# Substitutions in a minibinder against the DnaJ J domain

The target is the J domain of the chaperone DnaJ from Chlorobium chlorochromatii: DYYETLGVTRSSNKDDIKKAYRKLAVQYHPDKNPGNKEAEEHFKEVNEAYEVLSNDDKRRRYDQFG

The starting binder has 94 residues: SPLEGATPEERARLRRLAEDLAEMVPVLQKSPEAKEVLRAAKSDFSRSIFRILQALADSKEEPEPEELLALVAIMSKKEQKAFLKLYRKVLRFA

Co-folded model of the target and the binder:
Amino acid sequence: DYYETLGVTRSSNKDDIKKAYRKLAVQYHPDKNPGNKEAEEHFKEVNEAYEVLSNDDKRRRYDQFG
Amino acid sequence: SPLEGATPEERARLRRLAEDLAEMVPVLQKSPEAKEVLRAAKSDFSRSIFRILQALADSKEEPEPEELLALVAIMSKKEQKAFLKLYRKVLRFA
Repeated sequence: DYYETLGVTRSSNKDDIKKAYRKLAVQYHPDKNPGNKEAEEHFKEVNEAYEVLSNDDKRRRYDQFG
Repeated sequence: SPLEGATPEERARLRRLAEDLAEMVPVLQKSPEAKEVLRAAKSDFSRSIFRILQALADSKEEPEPEELLALVAIMSKKEQKAFLKLYRKVLRFA
């Protein structure tokens, strides 16, 4: 669930999503987490979630089809 | 710590970069011309660093200073140089 990945809700606005992304992307960045496979996977999930949830059309489709 | 292992010289440089970023963010948030300068610099940064800069530019609220320090601390030396070039261009629209 992309909303869970970013720690936001389905009712969160774009500013909330941007804020959540900024903090998580820095927290799990490879340069802060060298050699940590769990952090690397979470970093990929965070970026994937943001790519969908930051785009109005992609978000609408995700909310409809999952 | 974002500054772990950094020399005193490196710490001072990172704090200065964070101050430059703090000055740059409001300009990016308010100026379409500044946003275009950021978009033109896309290839100068890793995908993740560019996305974070873009999210800052598109936000309505000012970030906390610690967030800015953490961001500059994950930039490579090459990205820090690119950042200073971007900063100088963006500040033209202040």

The site is mostly helical. It runs from the target's charged D15, K18, K19 and R22, across Y21, A25 and V26, to H29 and K32, with F43, N47, Y50 and E51 alongside. The binder meets it with helices 3 and 4 and the loop between them. All structures and effects here come from computation, and none has been measured. Each mutant is made from the running best and compared with it.

## 1. R51M

Binder R51, on helix 3, lies against target Y21, hydrogen-bonds to N47 and forms a salt bridge with E51. Methionine is predicted to be tolerated, without gain, and is not kept. Only the Y21 contact survives, suggesting that nonpolar packing can stand in for the polar links.

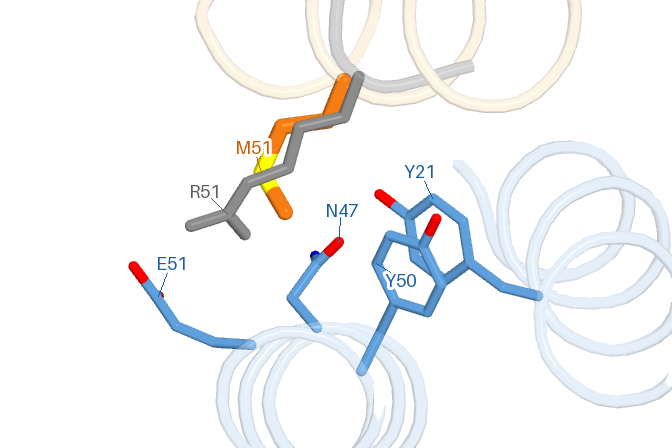
R51M beside target Y21, N47, Y50 and E51, with the old side chain gray, the new one orange and target residues blue. Each close-up shows one of several predicted models, with close polar atoms joined by dashes; some don't hold up in repeat predictions, and the text doesn't count them.

## 2. I74V

On helix 4, binder I74 touches target V26, H29 and K32. Predicted affinity is about the same with valine, so isoleucine stays. The shorter side chain loses V26 but holds H29 and K32, which may suffice, while binder A55 picks up target K18.

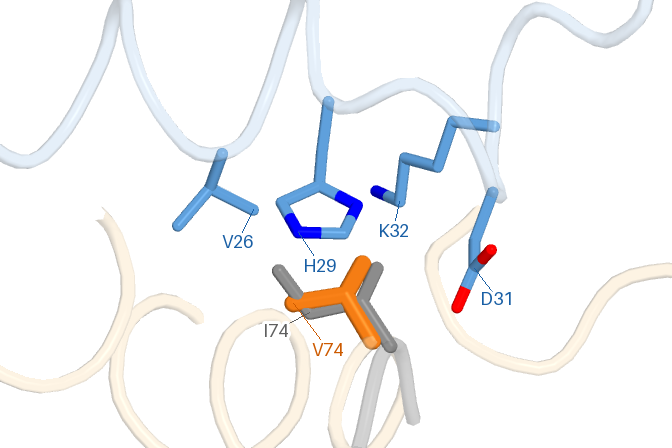
I74V with target V26, H29, D31 and K32.

## 3. S59H

Binder S59, in the loop, hydrogen-bonds to target R22. The predicted effect of histidine is negative. The mutant cannot be placed reliably on the target, so its contacts are unknown, but the ring may be too bulky here.

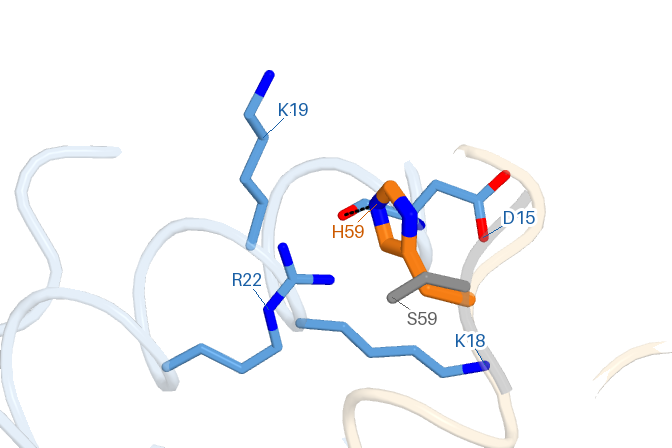
S59H near target D15, K18, K19 and R22.

## 4. A55D

Binder A55, on helix 3, rests against target R22. Aspartate is predicted to destabilize the complex, and no dependable binding geometry emerges. Despite the nearby positive charge, burying a carboxylate probably costs more than pairing returns.

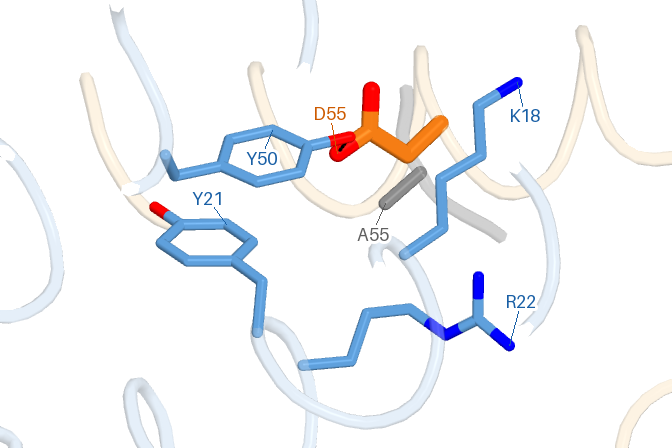
A55D among target K18, Y21, R22 and Y50.

## 5. P63Q

The binder's loop residue P63 only grazes target R22. With glutamine, predicted affinity decreases and the docking becomes uncertain. So slight a contact does not explain the loss; proline may instead help shape the loop.

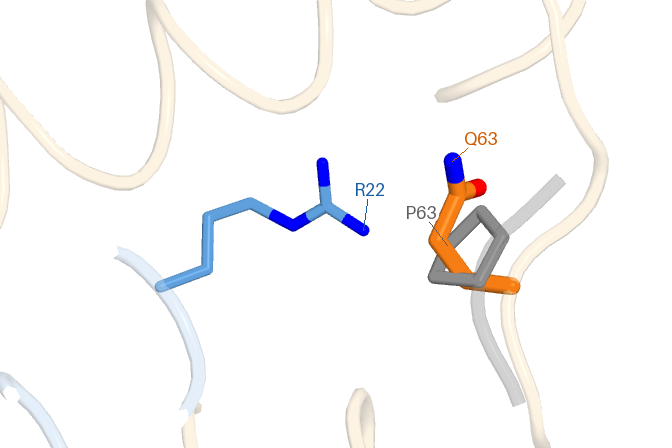
P63Q beside target R22.

## 6. I74R

Arginine replaces binder I74, which sits against target V26, H29 and K32. The mutant is less likely to bind, by the model. Its placement is unresolved, but a long cationic side chain plausibly fits poorly so near target K32.

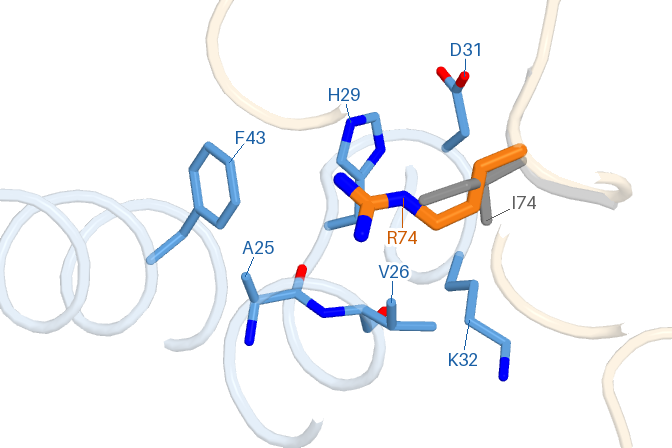
I74R laid onto the earlier design's pose, with target A25, V26, H29, D31, K32 and F43.

## 7. L56F

Binder L56, on helix 3, leans on target R22. The predicted effect of phenylalanine is neutral, and leucine is retained. The ring still meets R22, apparently doing the same job, and binder R51 gains contact with target Y50.

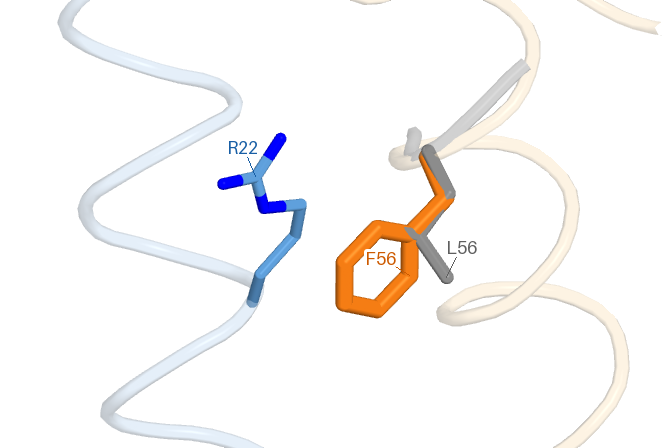
L56F beside target R22.

## 8. L56D+E67D

Binder L56 and helix 4 residue E67 both touch target R22, and E67 also forms a salt bridge with it. The pair is predicted to be damaging and leaves the binding mode unclear. Lost hydrophobic packing, the shorter reach of D67, or both could be responsible.

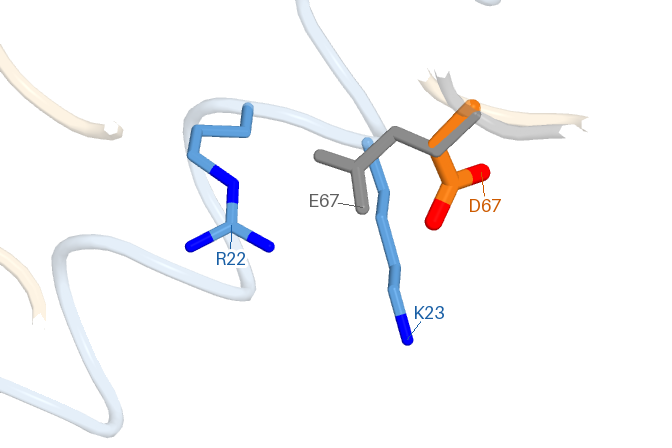
E67D from the double mutant, laid onto the earlier design's pose, with target R22 and K23.

## 9. R51M+S59E

Binder R51 contacts target Y21, N47 and E51, while binder S59 hydrogen-bonds to target R22. Predicted affinity decreases, with no trustworthy arrangement of the chains. Since R51M alone is neutral, suspicion falls on S59E, perhaps through its size or repulsion from target D15.

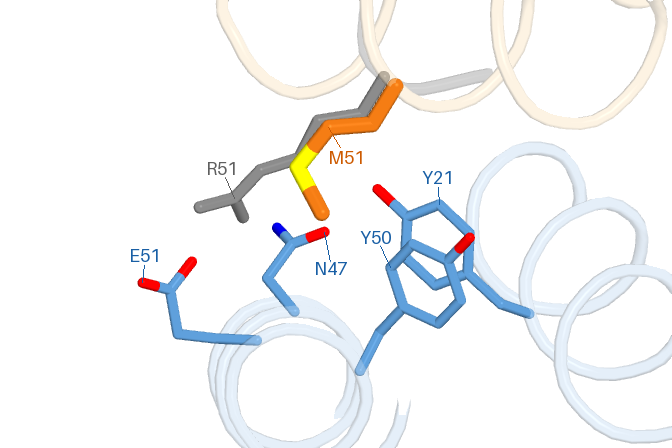
R51M from the double mutant, with target Y21, N47, Y50 and E51.

## 10. A55S

Serine adds a hydroxyl to binder A55, which abuts target R22. The substitution is predicted to stabilize the complex, and this mutant becomes the running best. S55 keeps the packing and hydrogen-bonds to R22, while binder S59 gives up its own bond to that arginine. A small, uncharged partner on the helix may hold R22 better than one on the loop.

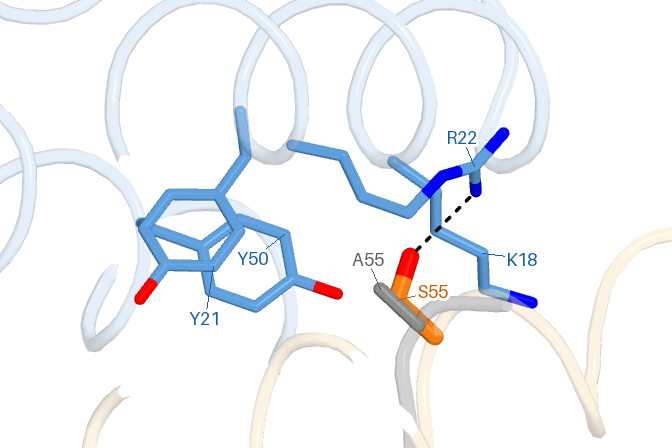
A55S among target K18, Y21, R22 and Y50.

## 11. I74N

Asparagine takes the place of binder I74 against target V26, H29 and K32. The predicted effect is strongly negative, and the model cannot settle on a complex. Valine is tolerated here, so polarity is a likelier cause than reduced size.

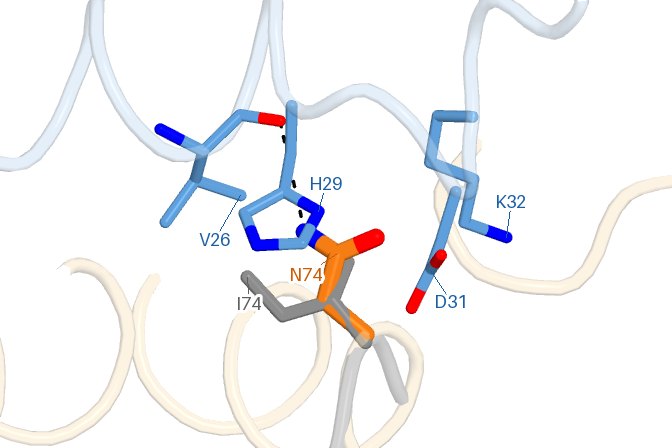
I74N with target V26, H29, D31 and K32.

## 12. R51M+I74V

In the running best, binder R51 touches target Y21 and pairs with E51, and binder I74 meets target V26, H29 and K32. The combination is predicted to be advantageous and is carried forward with A55S. M51 trades the salt bridge for packing against target Y21 and Y50, while V74 retains H29 and K32.

Methionine suits aromatic neighbors, which may contribute. However, each substitution is neutral alone in the starting design, so the gain cannot be assigned to either and may depend on S55.

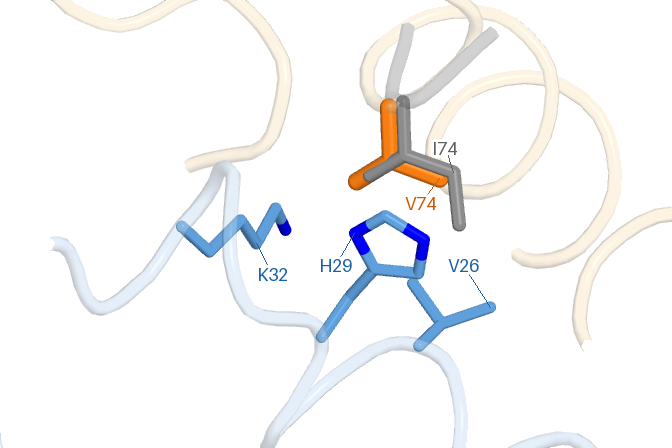
I74V from the double mutant, with target V26, H29 and K32.

## 13. S59R

Binder S59 now only brushes target D15, K18 and R22. Arginine makes the design far less likely to bind, by the model, and no reliable pose is found. Repulsion from K18 and R22 is possible, but histidine and glutamate also fare poorly, pointing to size as the shared problem.

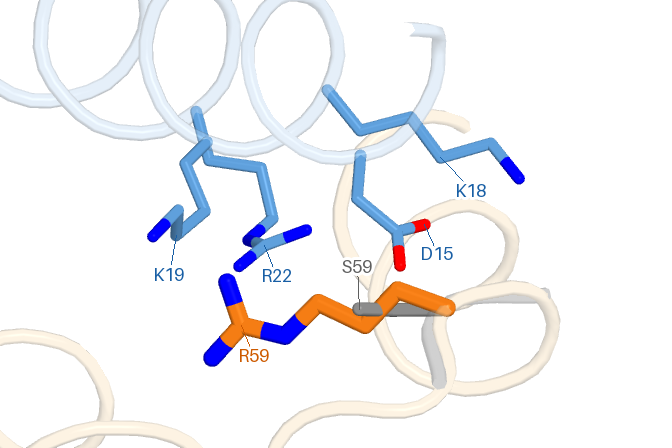
S59R laid onto the earlier design's pose, with target D15, K18, K19 and R22.

## 14. L56G

Glycine removes the side chain that binder L56 sets against target R22. Predicted affinity decreases sharply, and the binder's position is ill defined. The substitution probably both uncovers R22 and loosens helix 3.

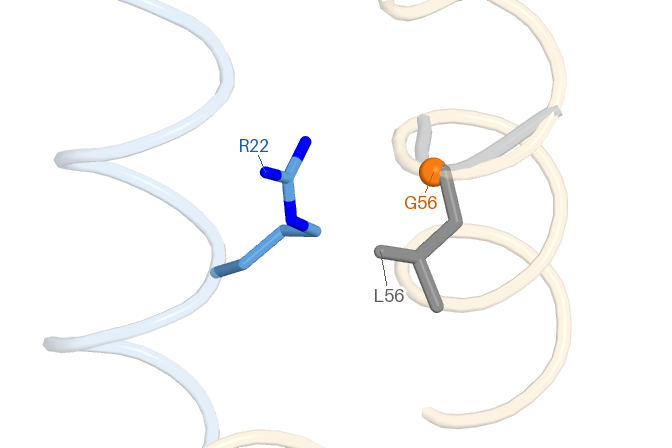
L56G beside target R22.

## 15. S48M

Binder S48, on helix 3, lies against target F43. Methionine is predicted to be highly damaging. It keeps F43 and also reaches target A25 and H29, so the contacts do not explain the loss. The larger side chain may crowd a closely fitted spot.

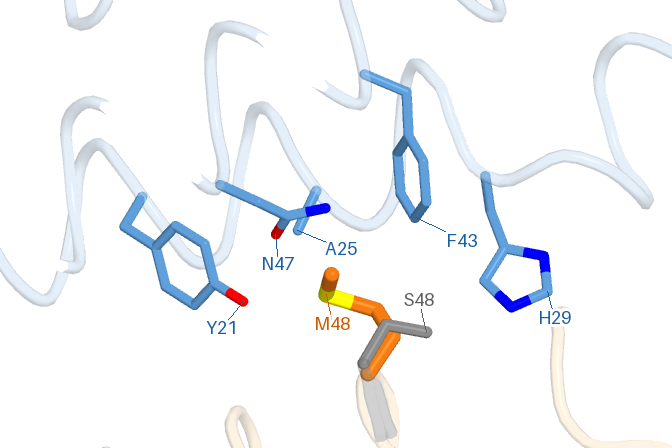
S48M among target Y21, A25, H29, F43 and N47.

## 16. I52M

Binder I52, on helix 3, contacts target R22 and A25. With methionine, predicted affinity increases greatly, and the substitution joins the running best. M52 spans target Y21, R22, A25 and V26, probably because its unbranched chain follows this surface more closely. Elsewhere, binder M51 reaches target N47, binder S59 hydrogen-bonds to target D15, and binder V74 meets target V26, suggesting that the whole interface seats better.

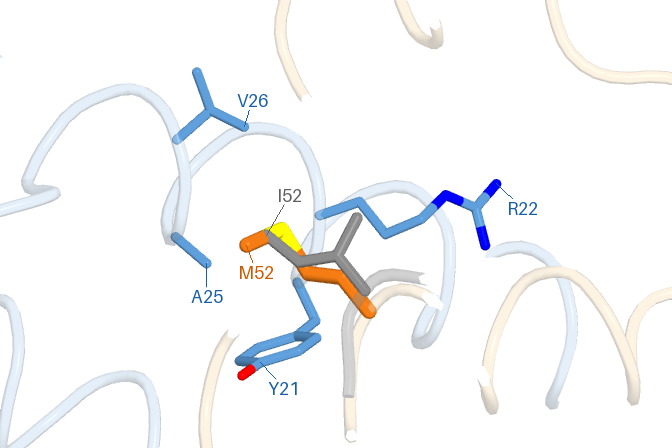
I52M with target Y21, R22, A25 and V26.

## 17. I49L

Binder I49, on helix 3, makes only marginal contact with target H29. Leucine is predicted to be tolerated but brings no gain and is not kept. It has no persistent target contact, consistent with a peripheral position. A backbone hydrogen bond appears between binder P2 and target K32, while binder M52 and V74 lose target V26.

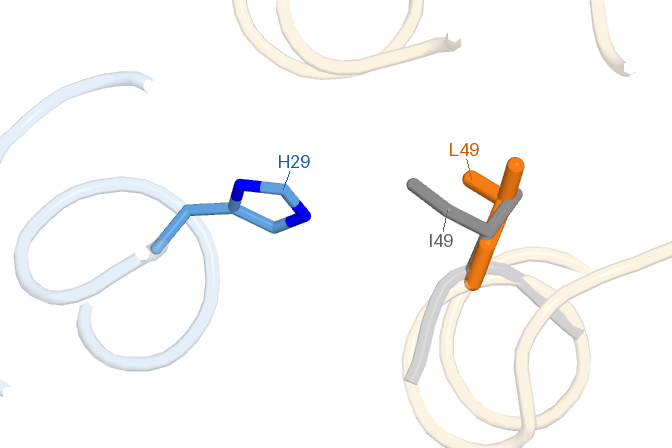
I49L near target H29.

## 18. L56Y

Tyrosine replaces binder L56 alongside target R22. It is predicted to destabilize the complex severely. The ring still touches R22, binder S55 loses its packing on R22 but gains a backbone hydrogen bond to it, and binder A70 reaches target V26. These shifts offer no clear explanation. Phenylalanine is tolerated in the starting design, so the hydroxyl or the changed background may be responsible.

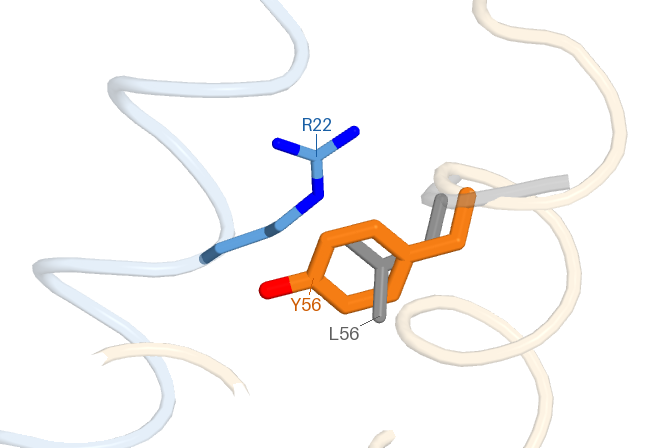
L56Y beside target R22.

## 19. V74N

Binder V74 nestles against target V26, H29 and K32. The predicted effect of asparagine is strongly negative, and the mutant has no well-defined placement. The two side chains are similar in size, which again suggests a need for nonpolar character here.

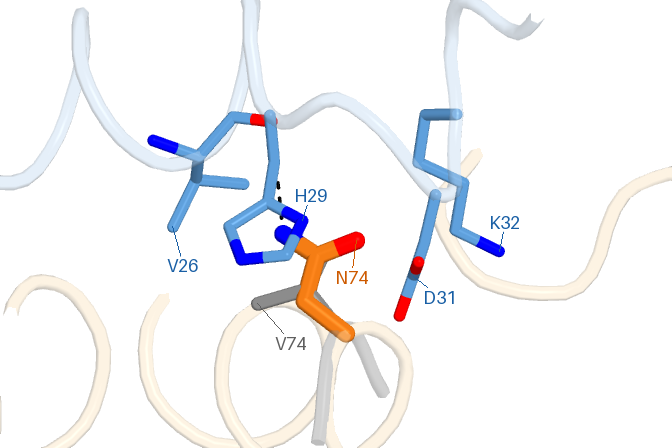
V74N with target V26, H29, D31 and K32.

## The best design and what the target favors

The best design is mutant 16, which carries R51M+I52M+A55S+I74V. Its interface is modelled with confidence, and it is predicted to be far more likely to bind than the start.

Its sequence is: SPLEGATPEERARLRRLAEDLAEMVPVLQKSPEAKEVLRAAKSDFSRSIFMMLQSLADSKEEPEPEELLALVAVMSKKEQKAFLKLYRKVLRFA

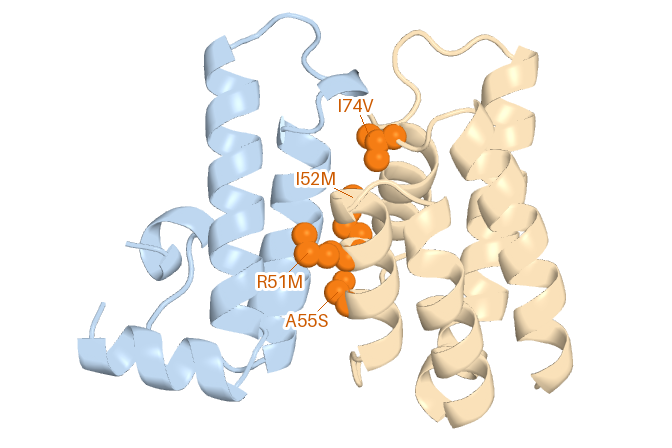
The final complex, with the target pale blue, the binder pale orange and side chains that differ from the start as orange spheres.

The predictions favor a binder that surrounds target R22 and covers the neighboring Y21, A25 and V26. In the binder, that means a flexible methionine at 52, a small neutral hydrogen-bonding residue at 55 and a hydrophobic side chain such as leucine at 56. Binder E67 adds a salt bridge to R22, though its contribution is never isolated.

Toward target H29 and K32, binder position 74 does best with valine or isoleucine. Methionine at 51 suits target Y21 and Y50, but shows a predicted benefit only in combination. At binder positions 48 and 59, serine fares better than every larger replacement tried, and proline is preferred to glutamine at 63.

The predictions argue against bulk at 48 or 59, aspartate at 55, glycine or tyrosine at 56, paired aspartates at 56 and 67, and polar or charged residues at 74. Although this target surface is rich in charge, they favor close packing and a well-placed hydrogen bond over added charges.